The target is the ThiamineS protein from Desulfurococcus.

Target sequence: MIKVKVVFIGIIAEAIGTHIEEYSIQENTRLNELLDVIAEKHPFLQEILRNIPLINTYVNGRHVDLNHVLEDNDEVIIAPPFFEGG

Starting nanobody, numbered sequentially along the chain: QVQLQESGGGLVQAGGSLRLSCAKSGRGYIILSWGWFRQAPGKEREFVAAIFWGNDSTNYADSVKGRFTILRDKGMNTAYLQMNSLEPEDTAVYYCAASARSDLTGEDAHFWGQGTQVTVSS

All structures and outcomes here were computed, and none has been checked by experiment.

## Position 101

Changing the nanobody's arginine 101 to lysine, in CDR3, was predicted to leave it level with the starting design. Lysine kept a hydrogen bond to the target's Asn73 backbone and still lay against Glu75, but lost the salt bridge to Glu75 and a hydrogen bond to Asn60. Elsewhere, binder Lys24 met target Gly86. The lost interactions seemed dispensable, and the starting design remained the incumbent.

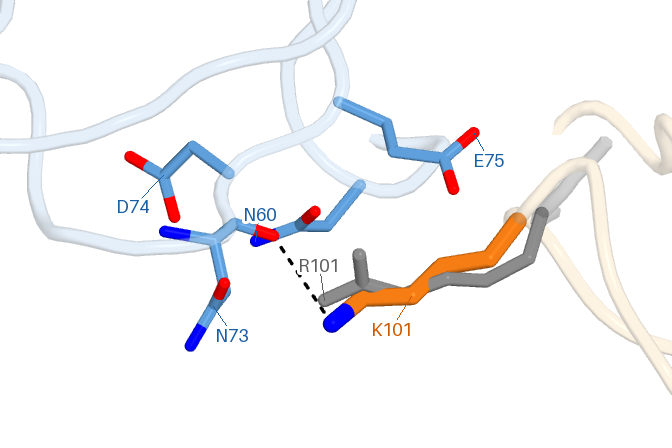
Arginine 101 to lysine near target Asn60, Asn73 and Glu75, with the old side chain gray, the new one orange and target residues blue. Each close-up shows one of several predicted models, with close polar atoms joined by dashes; the description keeps to bonds found in a majority of the models.

## Positions 30 and 103

For isoleucine 30 to leucine with aspartate 103 to proline, the computed binding was weaker. Ile30, in CDR1, had rested on the target's Tyr58, Gly61 and Phe83, with a backbone hydrogen bond to Gly61, while Asp103 in CDR3 had no lasting contact. The variant could not be placed reliably and was dropped. Either leucine's different branching or proline's constraint on the loop could have been responsible.

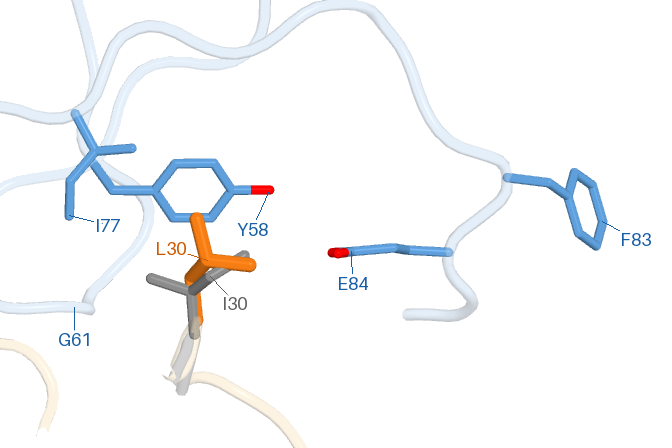
Isoleucine 30 to leucine, with target Tyr58, Gly61, Ile77 and Phe83.

## Positions 55 and 57

The predicted outcome of asparagine 55 to aspartate with serine 57 to threonine, both in CDR2, was a wash. Aspartate leaned on the target's His19 as the similarly shaped asparagine had, and neither residue at 57 engaged the target consistently. The incumbent stayed.

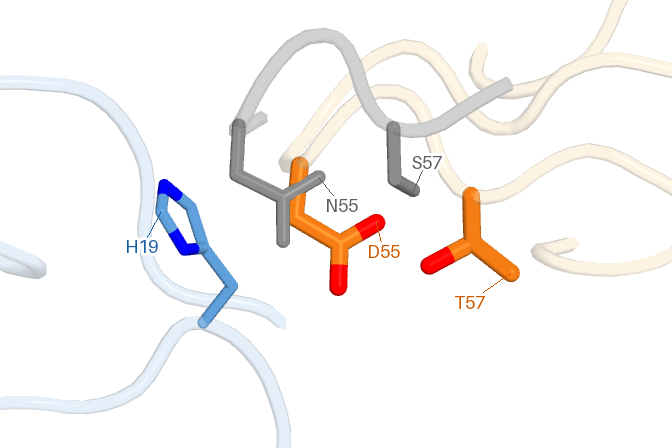
Asparagine 55 to aspartate and serine 57 to threonine, with target His19.

## Position 54

Benchmarked against the incumbent, glycine 54 to leucine ranked about equally for predicted binding. This CDR2 residue traded a backbone hydrogen bond to the target's His19 for packing against Ile9 and His19. Binder Ile30 also reached target Ile77, but Phe52 lost the target's Val7 and Trp53 lost Ile9. Leucine seemed to displace about as much as it added, and was not kept.

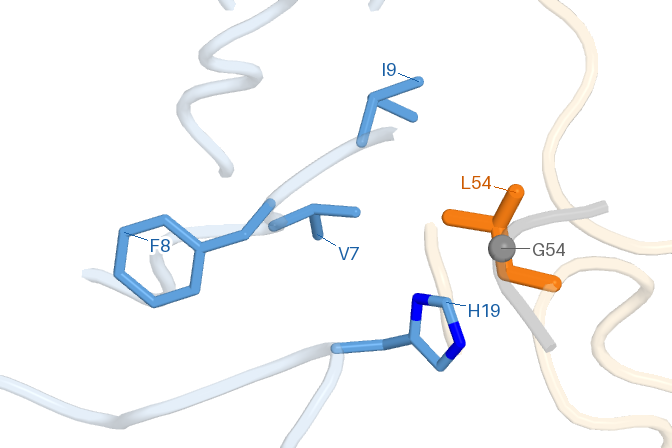
Glycine 54 to leucine, with target Val7, Ile9 and His19.

## Positions 29 and 30

Once tyrosine 29 to arginine and isoleucine 30 to valine were in CDR1, predicted affinity was higher. Arginine kept tyrosine's contacts with the target's Gly61 and Arg62 and added a hydrogen bond to the Asn60 backbone, despite the like charge of Arg62 nearby. Valine retained all of isoleucine's interactions and also reached target Ile77 and Gly85, perhaps because a smaller side chain let the loop settle closer. Either substitution could have contributed, and both entered the new incumbent.

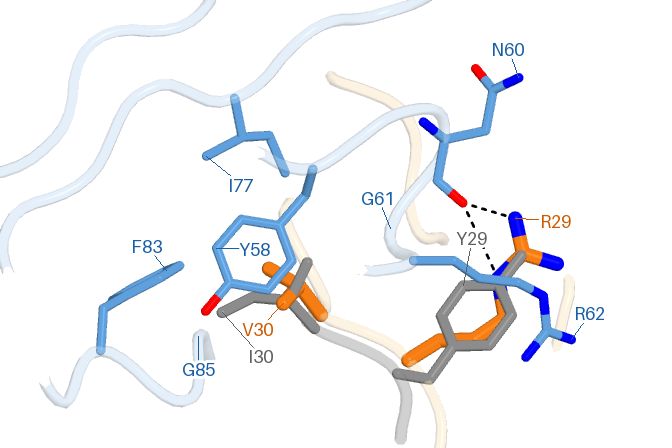
Tyrosine 29 to arginine and isoleucine 30 to valine, with target Tyr58, Asn60, Gly61, Arg62, Ile77 and Phe83.

## Position 54 again

Glycine 54 to valine was predicted to come out far ahead of the incumbent. In place of glycine's hydrogen bond to His19, valine packed against the target's Val7, Ile9 and His19. Binder Phe52 lost contact with His19 but, unlike in the leucine variant, held on to Val7. A short, branched side chain probably covered this largely hydrophobic patch without crowding its neighbors. Val54 was carried forward.

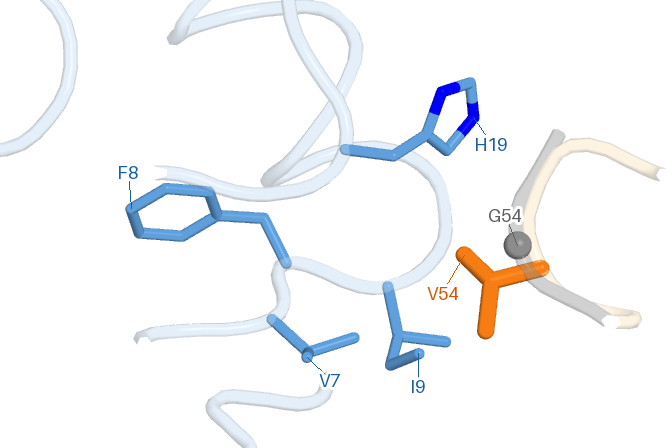
Glycine 54 to valine, with target Val7, Ile9 and His19.

## Positions 32 and 54

Leucine 32 to phenylalanine with valine 54 to leucine gave much weaker computed binding. Leu32, in CDR1, had sat on the target's Val7 and Ile77, and Val54 had shared Val7. Enlarging both may have overfilled that space, though the variant had no dependable binding geometry to show it. The incumbent was retained.

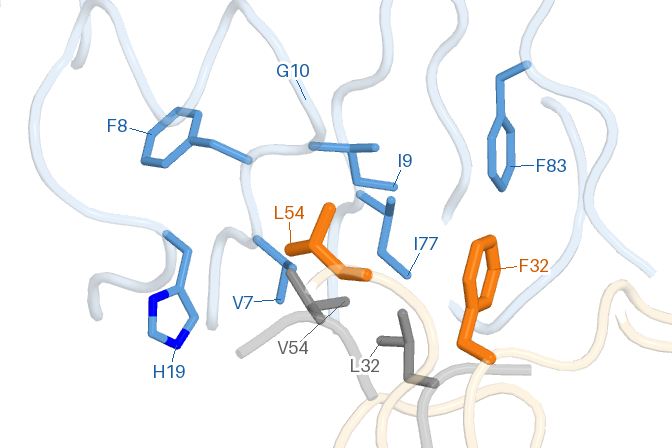
Leucine 32 to phenylalanine and valine 54 to leucine, with target Val7, Ile9, His19 and Ile77.

## Position 52

Relative to the incumbent, phenylalanine 52 to tyrosine in CDR2 was a large predicted loss. Phenylalanine had lain against the target's Val7 and Ile20, whereas tyrosine made no persistent contact, and binder Asn55 came away from target His19. The only addition was a hydroxyl, which presumably found neither room nor a partner among those nonpolar side chains. Phe52 stayed.

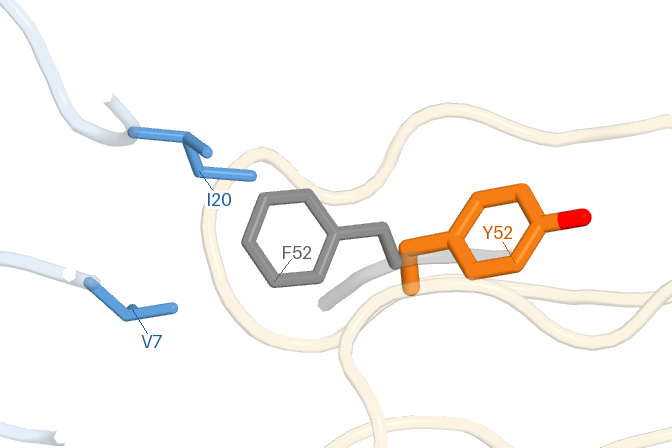
Phenylalanine 52 to tyrosine, with target Val7 and Ile20.

## Positions 101 and 103

The variant combining arginine 101 to proline with aspartate 103 to tyrosine ranked far below the incumbent for predicted binding. Arg101 had bonded to the target's Asn73 backbone and formed a salt bridge with Glu75, while Asp103 sat near Glu75's like charge. Any relief from removing that repulsion was apparently outweighed, perhaps because proline cannot donate a hydrogen bond or because tyrosine was too bulky. No reliable complex emerged, and both were discarded.

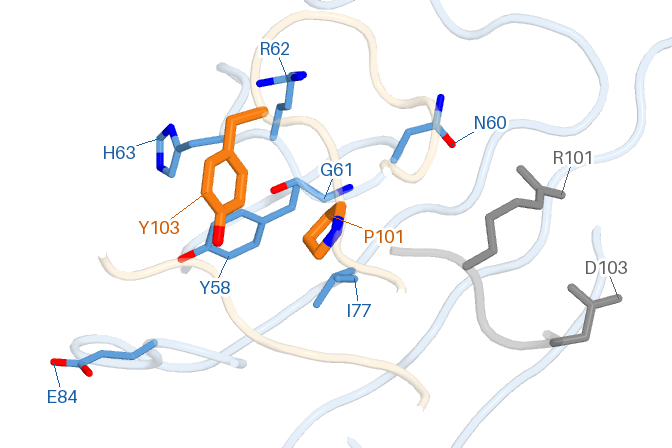
Arginine 101 to proline and aspartate 103 to tyrosine, overlaid on the earlier design's pose, with target Tyr58, Asn60, Gly61 and Arg62.

## Positions 54 and 102

With valine 54 to arginine and serine 102 to glycine, predicted affinity was much lower. The first put a long, charged side chain where valine had met the target's Val7, Ile9 and His19. The second removed the hydroxyl from a CDR3 residue that had hydrogen bonded to target Glu75 through both side chain and backbone. Either could have been costly, but the variant's placement was too uncertain to tell. The incumbent stood.

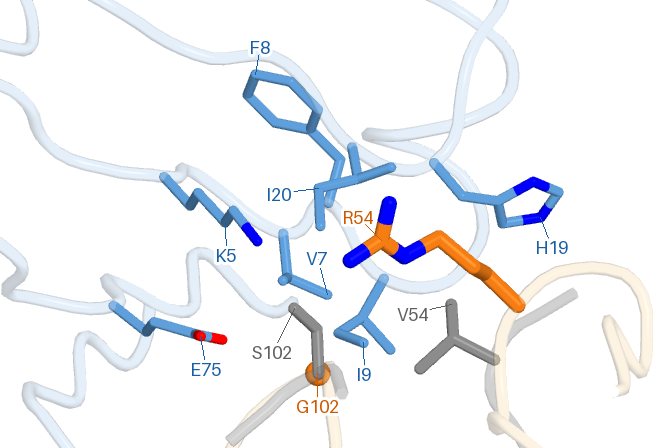
Valine 54 to arginine and serine 102 to glycine, superimposed on the earlier design's pose, with target Val7, Ile9, His19 and Glu75.

## Positions 100 and 101

Alanine 100 to valine with arginine 101 to lysine was predicted to finish ahead of the incumbent. Alanine had only grazed the target's Asn60, Gly61 and Glu75, whereas valine packed properly on Asn60 and Gly61. Lysine again gave up the salt bridge while keeping its other contacts with Asn73 and Glu75. Since lysine alone had been neutral, valine was the likelier source of the gain, although that comparison came from an earlier background. Both substitutions were adopted.

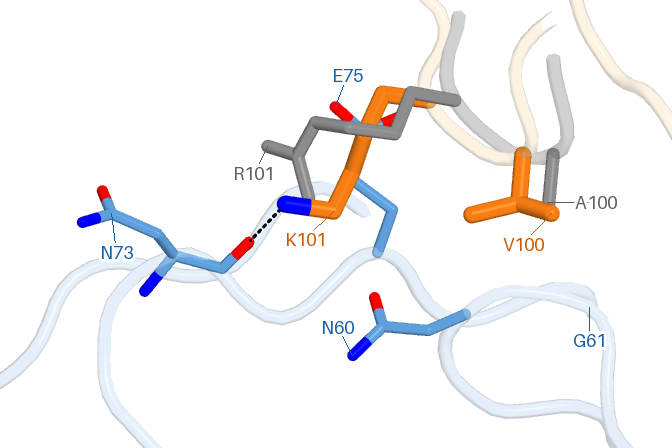
Alanine 100 to valine and arginine 101 to lysine, with target Asn60, Gly61, Asn73 and Glu75.

## Position 100

Computed binding for valine 100 to asparagine was far weaker. Asparagine still touched the target's Asn60 but lost Gly61, and a new salt bridge from binder Asp103 to target Lys5 did not compensate. The amide made no hydrogen bond to the target, suggesting that nonpolar shape was what this position supplied. Val100 was kept.

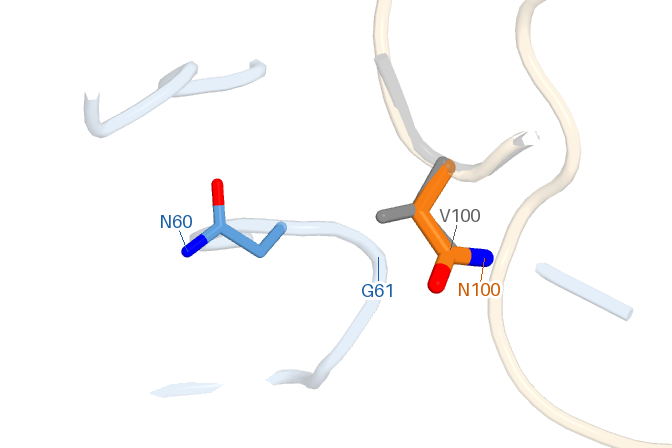
Valine 100 to asparagine, with target Asn60 and Gly61.

## Positions 28 and 100

The predicted outcome of glycine 28 to arginine with valine 100 to alanine was a heavy loss. Gly28, in CDR1, had brushed the target's Gly61, and arginine found no stable contact. Alanine, like asparagine, held Asn60 without Gly61. That fitted a need for valine's packing, though losing glycine's flexibility may also have hurt. Neither substitution was retained.

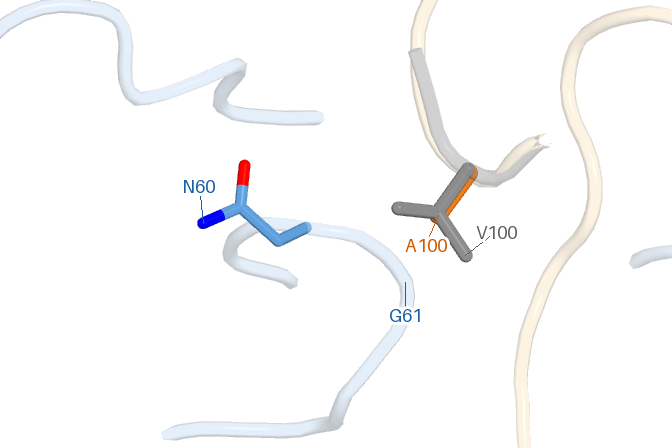
Valine 100 to alanine, with target Asn60 and Gly61.

## Positions 27 and 30

Against the incumbent, arginine 27 to tyrosine with valine 30 to asparagine ranked much lower for predicted binding. Arg27, in CDR1, had only skimmed the target's Glu84, and tyrosine did not settle on the target. Asn30 preserved the Tyr58 and Gly61 interactions, including the backbone hydrogen bond, but lost Ile77, Phe83 and Gly85. A polar amide on that hydrophobic surface was the more obvious suspect. The pair was set aside.

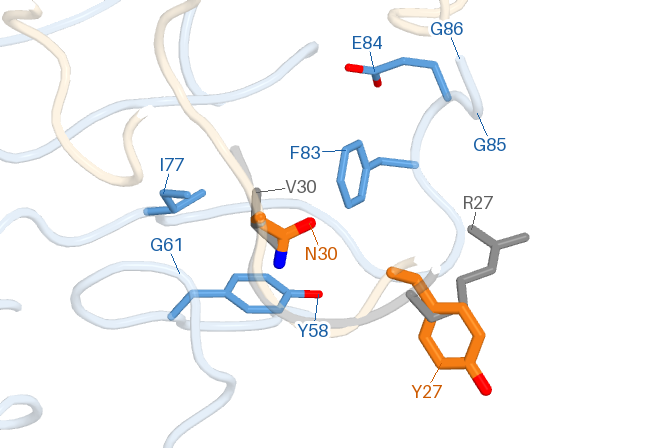
Arginine 27 to tyrosine and valine 30 to asparagine, with target Tyr58, Gly61, Ile77, Phe83 and Glu84.

## Positions 29 and 102

Once arginine 29 to methionine and serine 102 to phenylalanine were introduced, predicted affinity fell steeply. Methionine kept only the target's Arg62, losing Gly61 and the bond to Asn60. Phe102 retained the backbone hydrogen bond to target Glu75 but could not make serine's side-chain one. It also took up target Ile20, which binder Phe52 lost, so the new packing seemed to come at the expense of the old. The incumbent was unchanged.

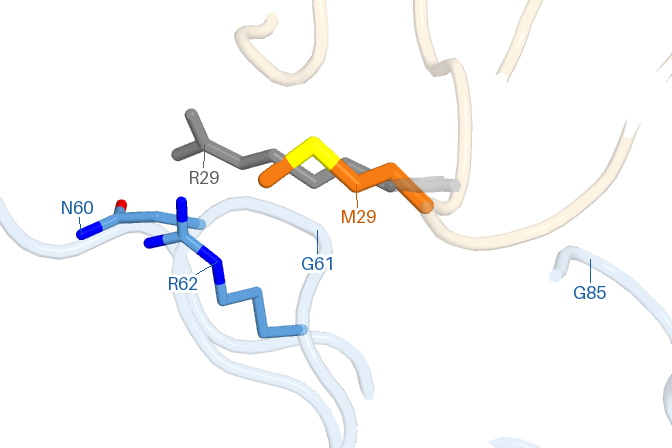
Arginine 29 to methionine, with target Asn60, Gly61 and Arg62.

## Positions 29 and 53

Arginine 29 to tyrosine with tryptophan 53 to isoleucine was predicted to land far behind the incumbent. Tyrosine lay on the target's Gly61 and Arg62, as at the start, without arginine's bond to Asn60. In CDR2, tryptophan had met target Phe83, which the smaller isoleucine apparently could not reach, and binder Phe52 slipped off target Ile20. The cost could not be assigned to one substitution, and both were dropped.

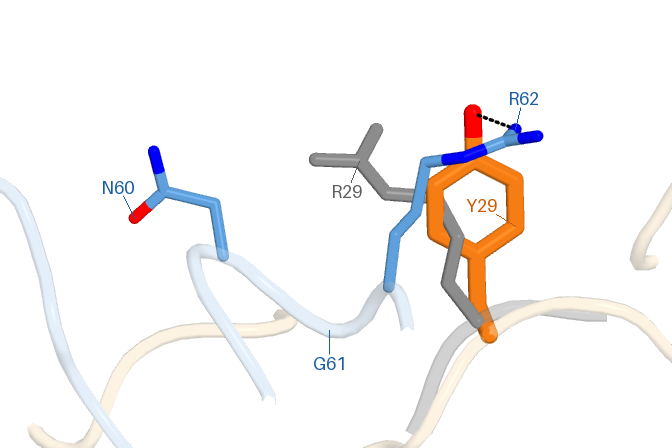
Arginine 29 to tyrosine, with target Asn60, Gly61 and Arg62.

## Positions 27 and 54

For arginine 27 to methionine with valine 54 to aspartate, computed binding was much weaker. Methionine lost arginine's glancing contact with the target's Glu84. Aspartate kept target Ile9 and hydrogen bonded to His19 but let go of Val7, while binder Phe52 again lost Ile20. The hydrogen bond probably could not pay for placing a charge against this hydrophobic patch, although a cost at 27 was not excluded. The incumbent remained.

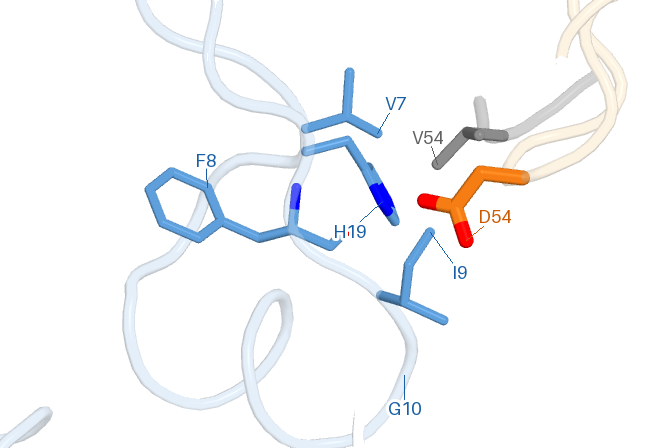
Valine 54 to aspartate, with target Val7, Ile9 and His19.

## What the predictions favored

The best design carried Arg29, Val30, Val54, Val100 and Lys101. It had a confidently modelled interface and was predicted to bind far better than the starting nanobody.

Final sequence: QVQLQESGGGLVQAGGSLRLSCAKSGRGRVILSWGWFRQAPGKEREFVAAIFWVNDSTNYADSVKGRFTILRDKGMNTAYLQMNSLEPEDTAVYYCAASVKSDLTGEDAHFWGQGTQVTVSS

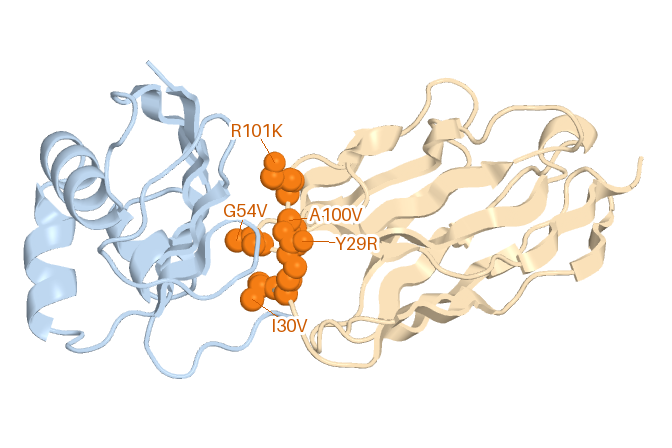
The final complex, with the target pale blue, the binder pale orange and side chains differing from the start as orange spheres.

The predictions favored closely fitted nonpolar side chains on the target's strands. Binder Val54 on Val7, Ile9 and His19, and Phe52 on Val7 and Ile20, had the clearest support, along with Val100 on the target's Asn60 and Gly61. Val30, Leu32 and Trp53 completed the cover over Tyr58, Ile77 and Phe83, though they were changed only in combinations.

Around that core, the favored design offered hydrogen bond donors: Arg29 to the target's Asn60 backbone, Lys101 to the Asn73 backbone and Ser102 to Glu75. A salt bridge at 101 appeared unnecessary. The predictions argued most directly against a hydroxyl on the ring at 52 and an amide at 100. Less directly, they discouraged polar side chains at 30, charge at 54, extra bulk at 32, 54 or 102, and proline at 101 or 103.